Scientist: The target is ribosomal protein S10 from Nitzschia: MNFKKIKIKLEAFEYSALYLSEKKFINTILKNSLILARLSIINLPVEKKIYCVLRSPHTDKDSREHFEMKKHKKIIYIFYKSNLSIINLLQNTDLKPGVSCSIESF

The starting binder is: GKFRFKFDEESDDSFKVTLYREDKPVASFYYNQKDNSFDIEISDEDYFATALKILLKFLSEFEESKSWEDYLKKAKKLSGKLFEEEQ

Predicted starting complex, target first:
């Protein structure tokens, strides 16, 4: 039986959505008959994004405003023993709105 | 059988807590503050689901903490606690 490694990267502007989506993936892992050797959760540094918007288009140059948004990021590594790939199961996990996810297997 | 946490090691940037079933290690929880990373390593496949459930509850309590010192205090407070597997 060979070990398999999966990387899940989660990103969102709302931390609560990111946290709940992380828990959904972990619950999926717990509900399935797979032998987990290692689980790693990495909380990446927050990425700050700055947006410039107009309050009133075309009529007031001084109406520009700057908004700061924080993009939260997490990586989950899963090392497991199985002849079955769980990547399809993880891809079908229902994430919270506003959460972006990428899943890679090695 | 009964599960017990033990605070196994500490460095300037990391600590390790091991979950034992009786006298046998079944899983370990590592935290590294440089990466802000949590690692769970399973040593005994027979108790995977139970060990993971216990360690994830512990991890959730850590994610509510705001300082390294608070993480260490919680980890050391957990040392010696007993958990029943009869559920």
């Amino acid at each position: 039986m060979n070990f398999k490694k999966i990387k899940i990267k989660l990103e969102a502007f709302e931390y609560s959505a990111l946290y709940l989506s992380e828990k959904k993936f972990i619950n999926t892992i717990l509900k399935n008959s797979l032998i987990l050797a290692r689980l790693s959760i990495i909380n990446l540094p927050v990425e700050k994004k700055i947006y410039c918007v107009l309050r009133s288009p075309h009529t007031d140059k001084d109406s520009r405003e700057h908004f700061e948004m924080k993009k939260h990021k997490k990586i989950i590594y899963i090392f497991y023993k199985s002849n079955l790939s769980i990547i399809n199961l993880l891809q079908n996990t229902d994430l919270k709105p506003g959460v972006s996810c990428s899943i890679e297997s090695f | 059988g009964k599960f017990r946490f033990k605070f196994d090691e500490e460095s300037d940037d990391s600590f390790k807590v091991t979950l034992y079933r009786e006298d046998k290690p079944v899983a370990s929880f590592y935290y590294n503050q440089k990466d802000n990373s949590f690692d769970i390593e399973i040593s005994d496949e027979d108790y995977f689901a139970t060990a993971l459930k216990i360690l994830l509850k512990f991890l959730s309590e850590f994610e509510e903490s705001k300082s390294w010192e608070d993480y260490l205090k919680k980890a050391k407070k957990l040392s010696g606690k007993l958990f029943e597997e009869e559920q």

Colleague: Every structure and outcome here is computed, and none has been checked by experiment.

Scientist: Binder D39 forms a salt bridge with target R38 and a hydrogen bond with S40. Does predicted binding survive D39→N intact?

Colleague: Yes, intact, and the starting design remains the reference. N39 hydrogen-bonds to both residues, while binder E41 picks up a salt bridge to R38, which may offset the lost charge.

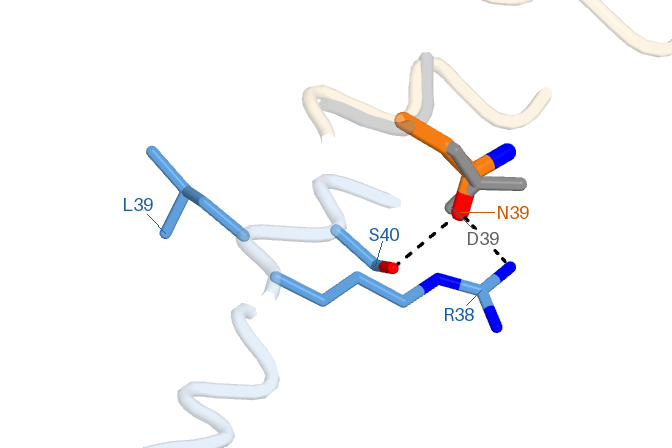
D39→N beside target R38, L39 and S40, with the old side chain gray, the new one orange and target residues blue. In every panel, a dashed line is a polar contact in that particular model; the text counts only contacts that most of the models share.

Scientist: Binder E63 rests against target Y19 and pairs with K74, but lies near the like-charged E22. Does E63→I strengthen the modelled hold?

Colleague: No, it gets far weaker, with no reliable docking. Isoleucine removes the repulsion but also the salt bridge, which probably matters more.

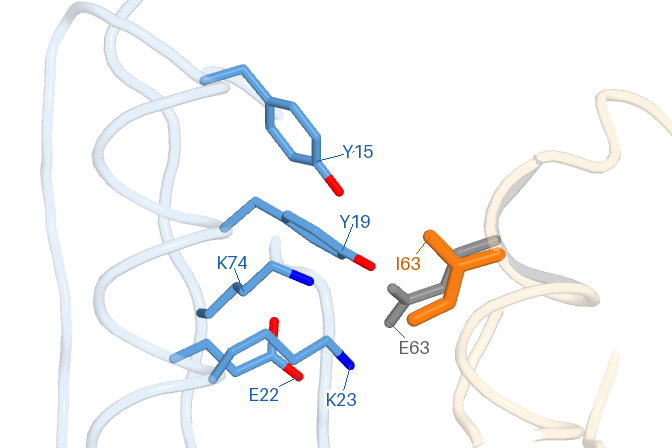
E63→I overlaid on the reference pose, near target Y19, E22, K23 and K74.

Scientist: Binder N36 lies against target N43, making a backbone-to-backbone hydrogen bond and a second involving one backbone. Does N36→D push predicted affinity up or down?

Colleague: Neither direction, it seems. The second bond goes, as does binder F48's contact with target L36. The backbone pairing persists and is probably what counts.

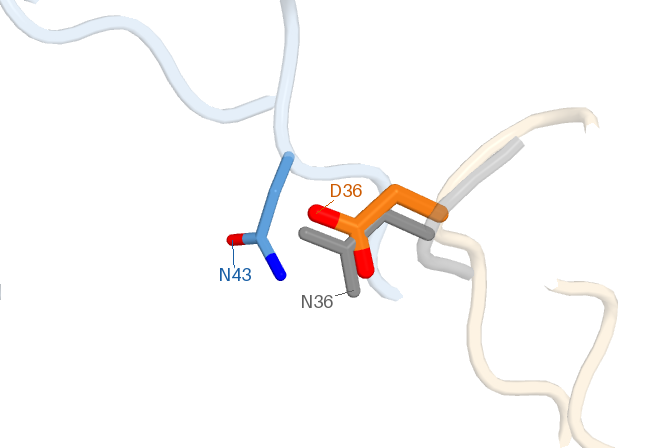
N36→D beside target N43.

Scientist: Binder E41 only grazes target A37 and R38. Is predicted binding diminished in the E41→A mutant?

Colleague: Yes, diminished, and the binder finds no convincing placement. Such faint contacts hardly explain that, though alanine may support the strand less well.

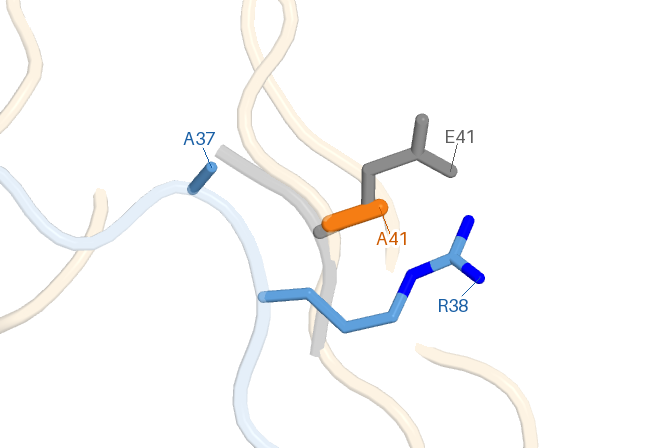
E41→A beside target A37 and R38.

Scientist: At that same lightly touching position, rate E41→Q as positive, negative or null for computed affinity.

Colleague: Null, most likely. Q41 and binder D39 both settle against target R38. Taken with alanine, this suggests that a long polar side chain matters here more than its charge.

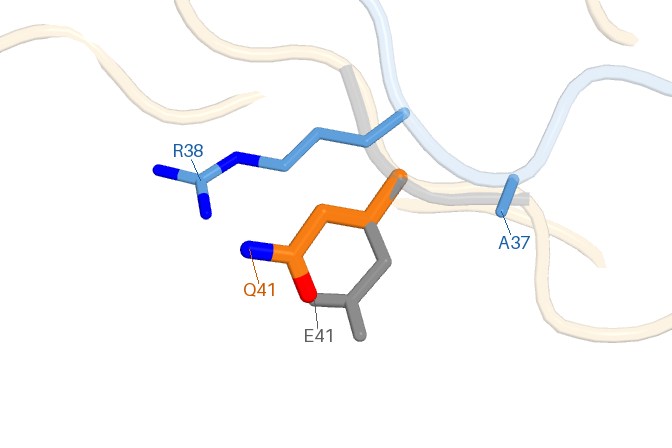
E41→Q beside target A37 and R38.

Scientist: Binder E45, in a loop, leans on target I35. Is modelled binding impaired by E45→V?

Colleague: Yes, impaired, leaving no dependable pose. Valine might seem a natural partner for isoleucine, but the loop may need glutamate's reach or charge.

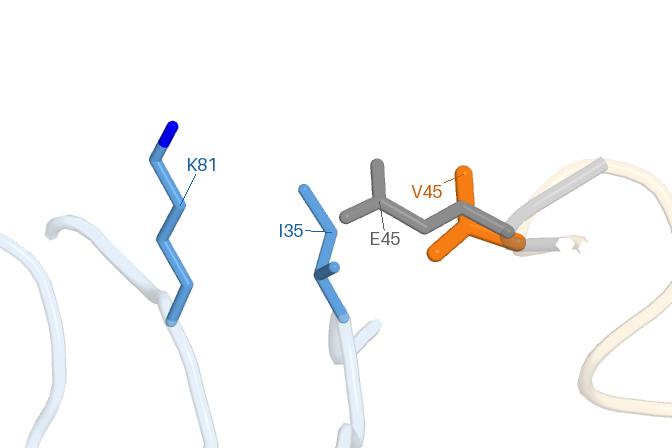
E45→V near target I35 and K81.

Scientist: Back to binder D39, the partner of target R38 and S40. Does predicted binding survive D39→Q?

Colleague: No, it weakens, and the docking becomes uncertain. Asparagine is tolerated with the same amide group, so glutamine's extra carbon probably puts that group in the wrong place.

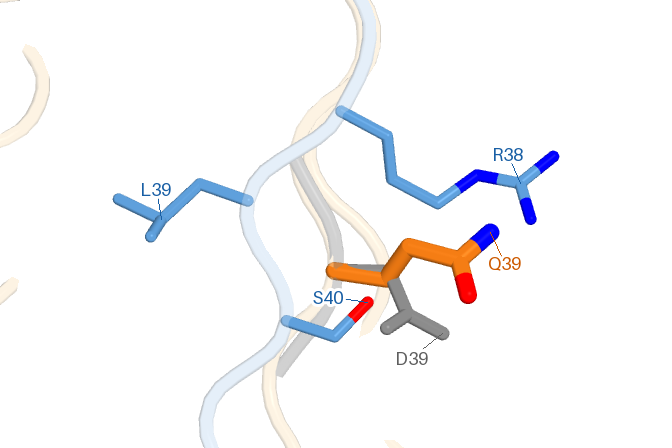
D39→Q beside target R38, L39 and S40.

Scientist: Does D39→R, replacing that same salt-bridging aspartate, strengthen the computed hold?

Colleague: No, it gets weaker, with no trustworthy placement. Arginine is longer still and would bring a positive charge up to target R38. The position seems to suit short hydrogen-bond acceptors.

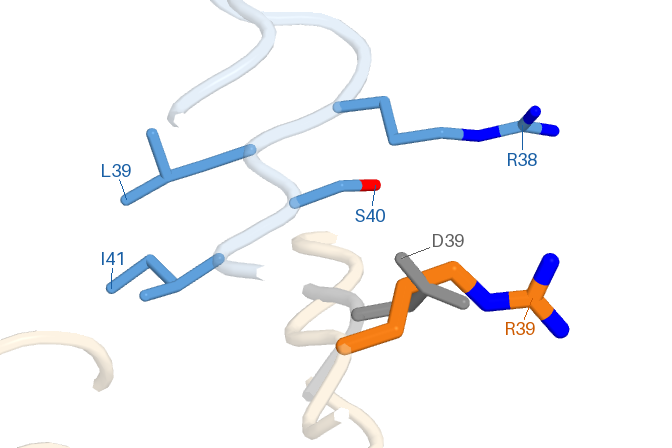
D39→R beside target R38, S40 and I41.

Scientist: Binder S37 touches target I42. Which way does S37→Y push predicted affinity?

Colleague: Neither way, it seems. Y37 also touches I42, and binder D39 nestles against target R38. There appears to be room for a ring, but little reward for it.

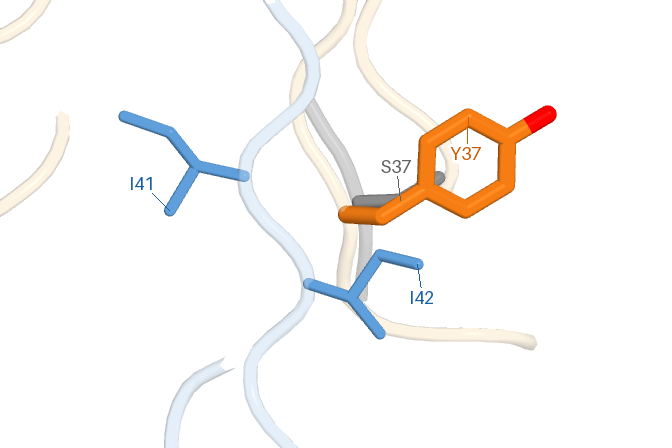
S37→Y beside target I41 and I42.

Scientist: Is modelled binding diminished when E45→Y replaces the binder glutamate lying against target I35?

Colleague: Yes, diminished, and no clear pose emerges. A large aromatic serves no better than valine, so extra nonpolar surface is apparently not what this position needs.

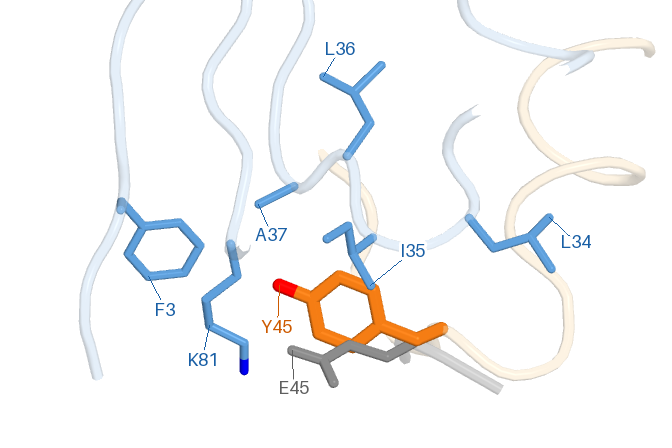
E45→Y near target L34, I35, L36 and K81.

Scientist: Rate E45→T, at the same contact with target I35, for predicted affinity.

Colleague: Negative, most likely, again without a settled complex. Threonine is polar but short and uncharged, so polarity alone seems insufficient.

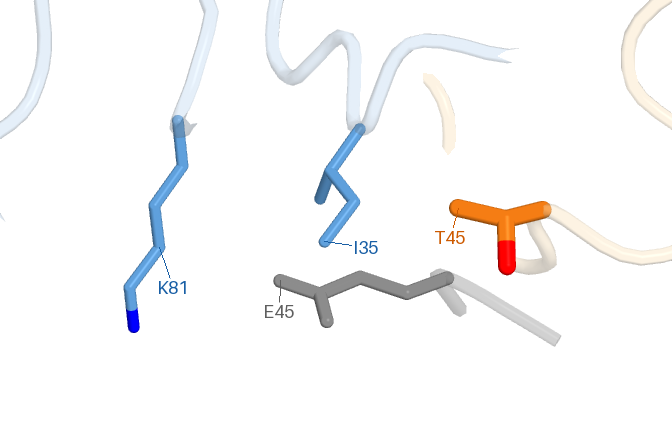
E45→T near target I35 and K81.

Scientist: Lysine has a long chain like the glutamate touching target I35. Is computed binding impaired by E45→K?

Colleague: Yes, impaired, and the placement is unreliable. Every substitution here removes the acid, so negative charge may be the common thread, perhaps because target K81 is nearby. E45 shows no salt bridge, however, so that is a guess.

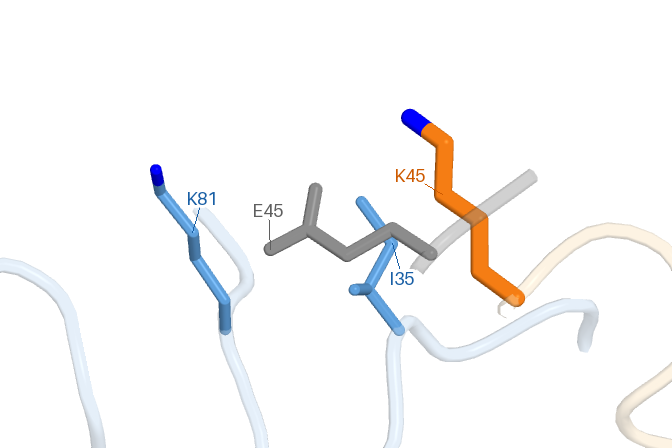
E45→K near target I35 and K81.

Scientist: Binder I40 pairs its backbone with target L39 and presses against that residue. Does predicted binding survive I40→A intact?

Colleague: No, it weakens, with no credible docking. Alanine can make the same backbone bonds, so the likely loss is isoleucine's nonpolar bulk and its preference for strands.

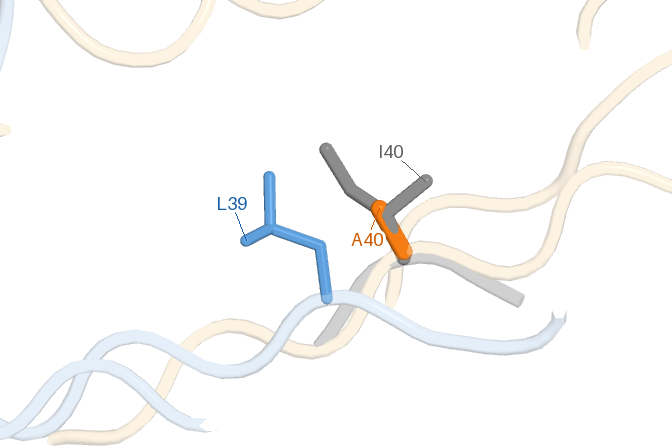
I40→A beside target L39.

Scientist: Binder A49, in the first helix, has no lasting contact with the target. Does A49→K strengthen the modelled hold?

Colleague: Yes, it strengthens it, and this mutant becomes the reference. K49 just brushes target L30 and N32. Its length may let it reach the end of the target's helix, though such light contact explains little.

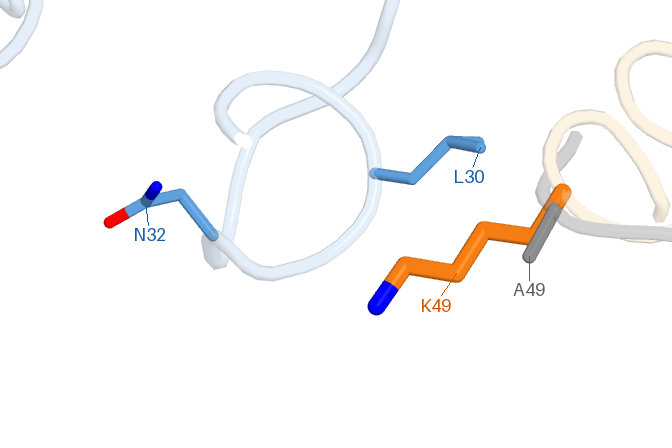
A49→K near target L30 and N32.

Scientist: In this reference, binder L59 lightly touches target I41. Does L59→D send predicted affinity up or down?

Colleague: Down, sharply, with no stable placement, so the reference stands. Aspartate probably puts a charge into a nonpolar spot, and may also unsettle the binder's helix.

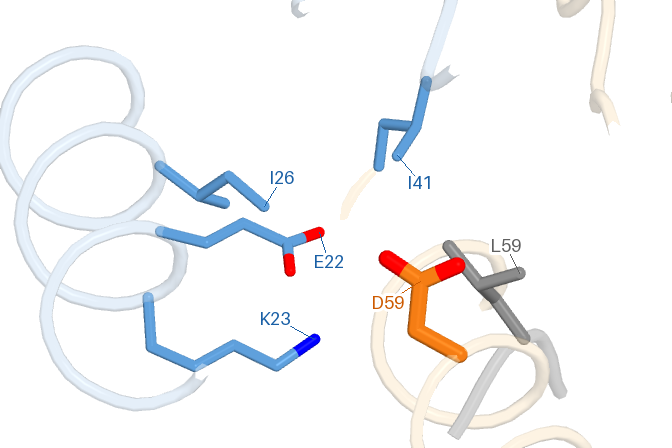
L59→D overlaid on the reference pose, near target E22, K23, I26 and I41.

Scientist: Binder F38 pairs with target I41 backbone to backbone. Is computed binding diminished in the F38→H mutant?

Colleague: No, it is enhanced, and H38 joins K49 in the reference. The pairing stays, and histidine adds a hydrogen bond to the backbone of I41, which phenylalanine's ring cannot offer. That plausibly outweighs binder S37 losing touch with target I42.

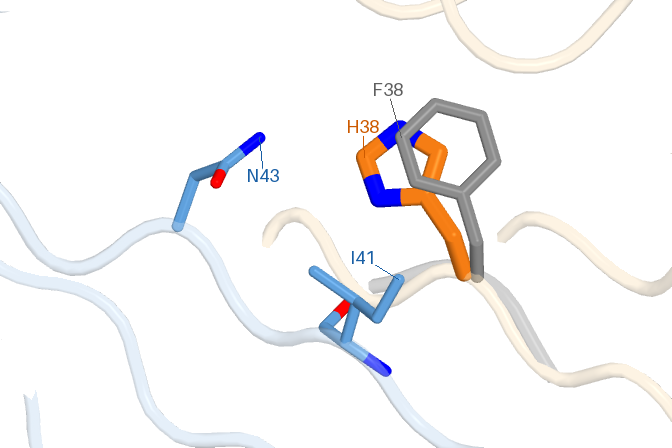
F38→H beside target I41 and N43.

Scientist: Binder F48, in the loop, now lies against target L34, I35 and L36. Rate F48→D for predicted affinity.

Colleague: Positive, most likely, and it is carried forward. D48 itself makes no lasting target contact. Instead, binder D44 forms a salt bridge with target K81, and binder Y47 settles on target I35. Meanwhile binder I40, I42 and E45 lose packing against target L39, A37 and I35, respectively. The gain seems indirect, perhaps from a rearranged loop.

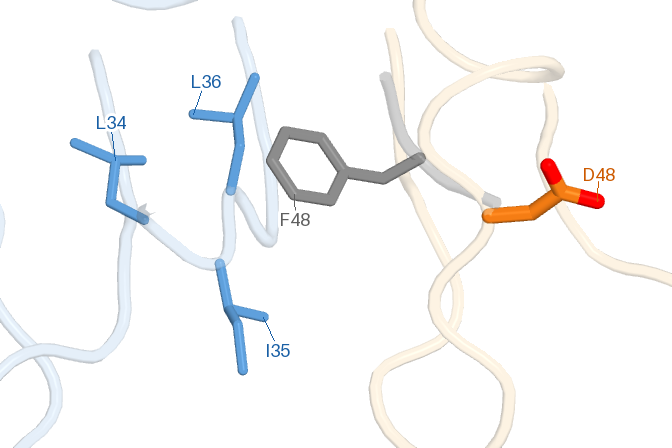
F48→D beside target L34, I35 and L36.

Scientist: Which design comes out best overall?

Colleague: The one carrying F38→H + F48→D + A49→K, with a confidently modelled interface and far better predicted binding than the start: GKFRFKFDEESDDSFKVTLYREDKPVASFYYNQKDNSHDIEISDEDYDKTALKILLKFLSEFEESKSWEDYLKKAKKLSGKLFEEEQ

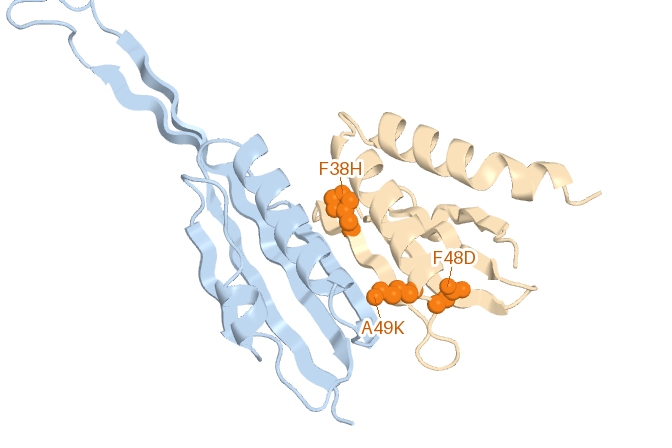
The final complex, with the target pale blue, the binder pale orange and the side chains changed from the start as orange spheres.

Scientist: So what does this target want from a binder?

Colleague: The predictions favor a strand that pairs with the target's own, with binder N36, H38, I40 and I42 bonding to the backbones of target N43, I41, L39 and A37. Along it, they favor histidine at 38, a short acceptor at 39 facing target R38 and S40, nonpolar bulk at 40 and a long polar residue at 41. Positions 36 and 37 tolerate the changes tried.

On the binder's helix, L52, L56 and L59 cover target I26, L30, L36 and I41, although only L59 has been varied. Polar contacts flank these leucines: binder K49 bonds to the backbone of target L30, S60 bonds to target K23, and E63 pairs with target K23 and K74. In the binder's loop, the models favor glutamate at 45 and aspartate over phenylalanine at 48, with D44 meeting target K81 and Y47 covering target I35 and L36.

The predictions argue against long side chains at binder position 39, alanine at 40 or 41, and replacing the acid at 45. Above all, they disfavor an acid at 59 and trading the salt-bridging E63 for a nonpolar residue.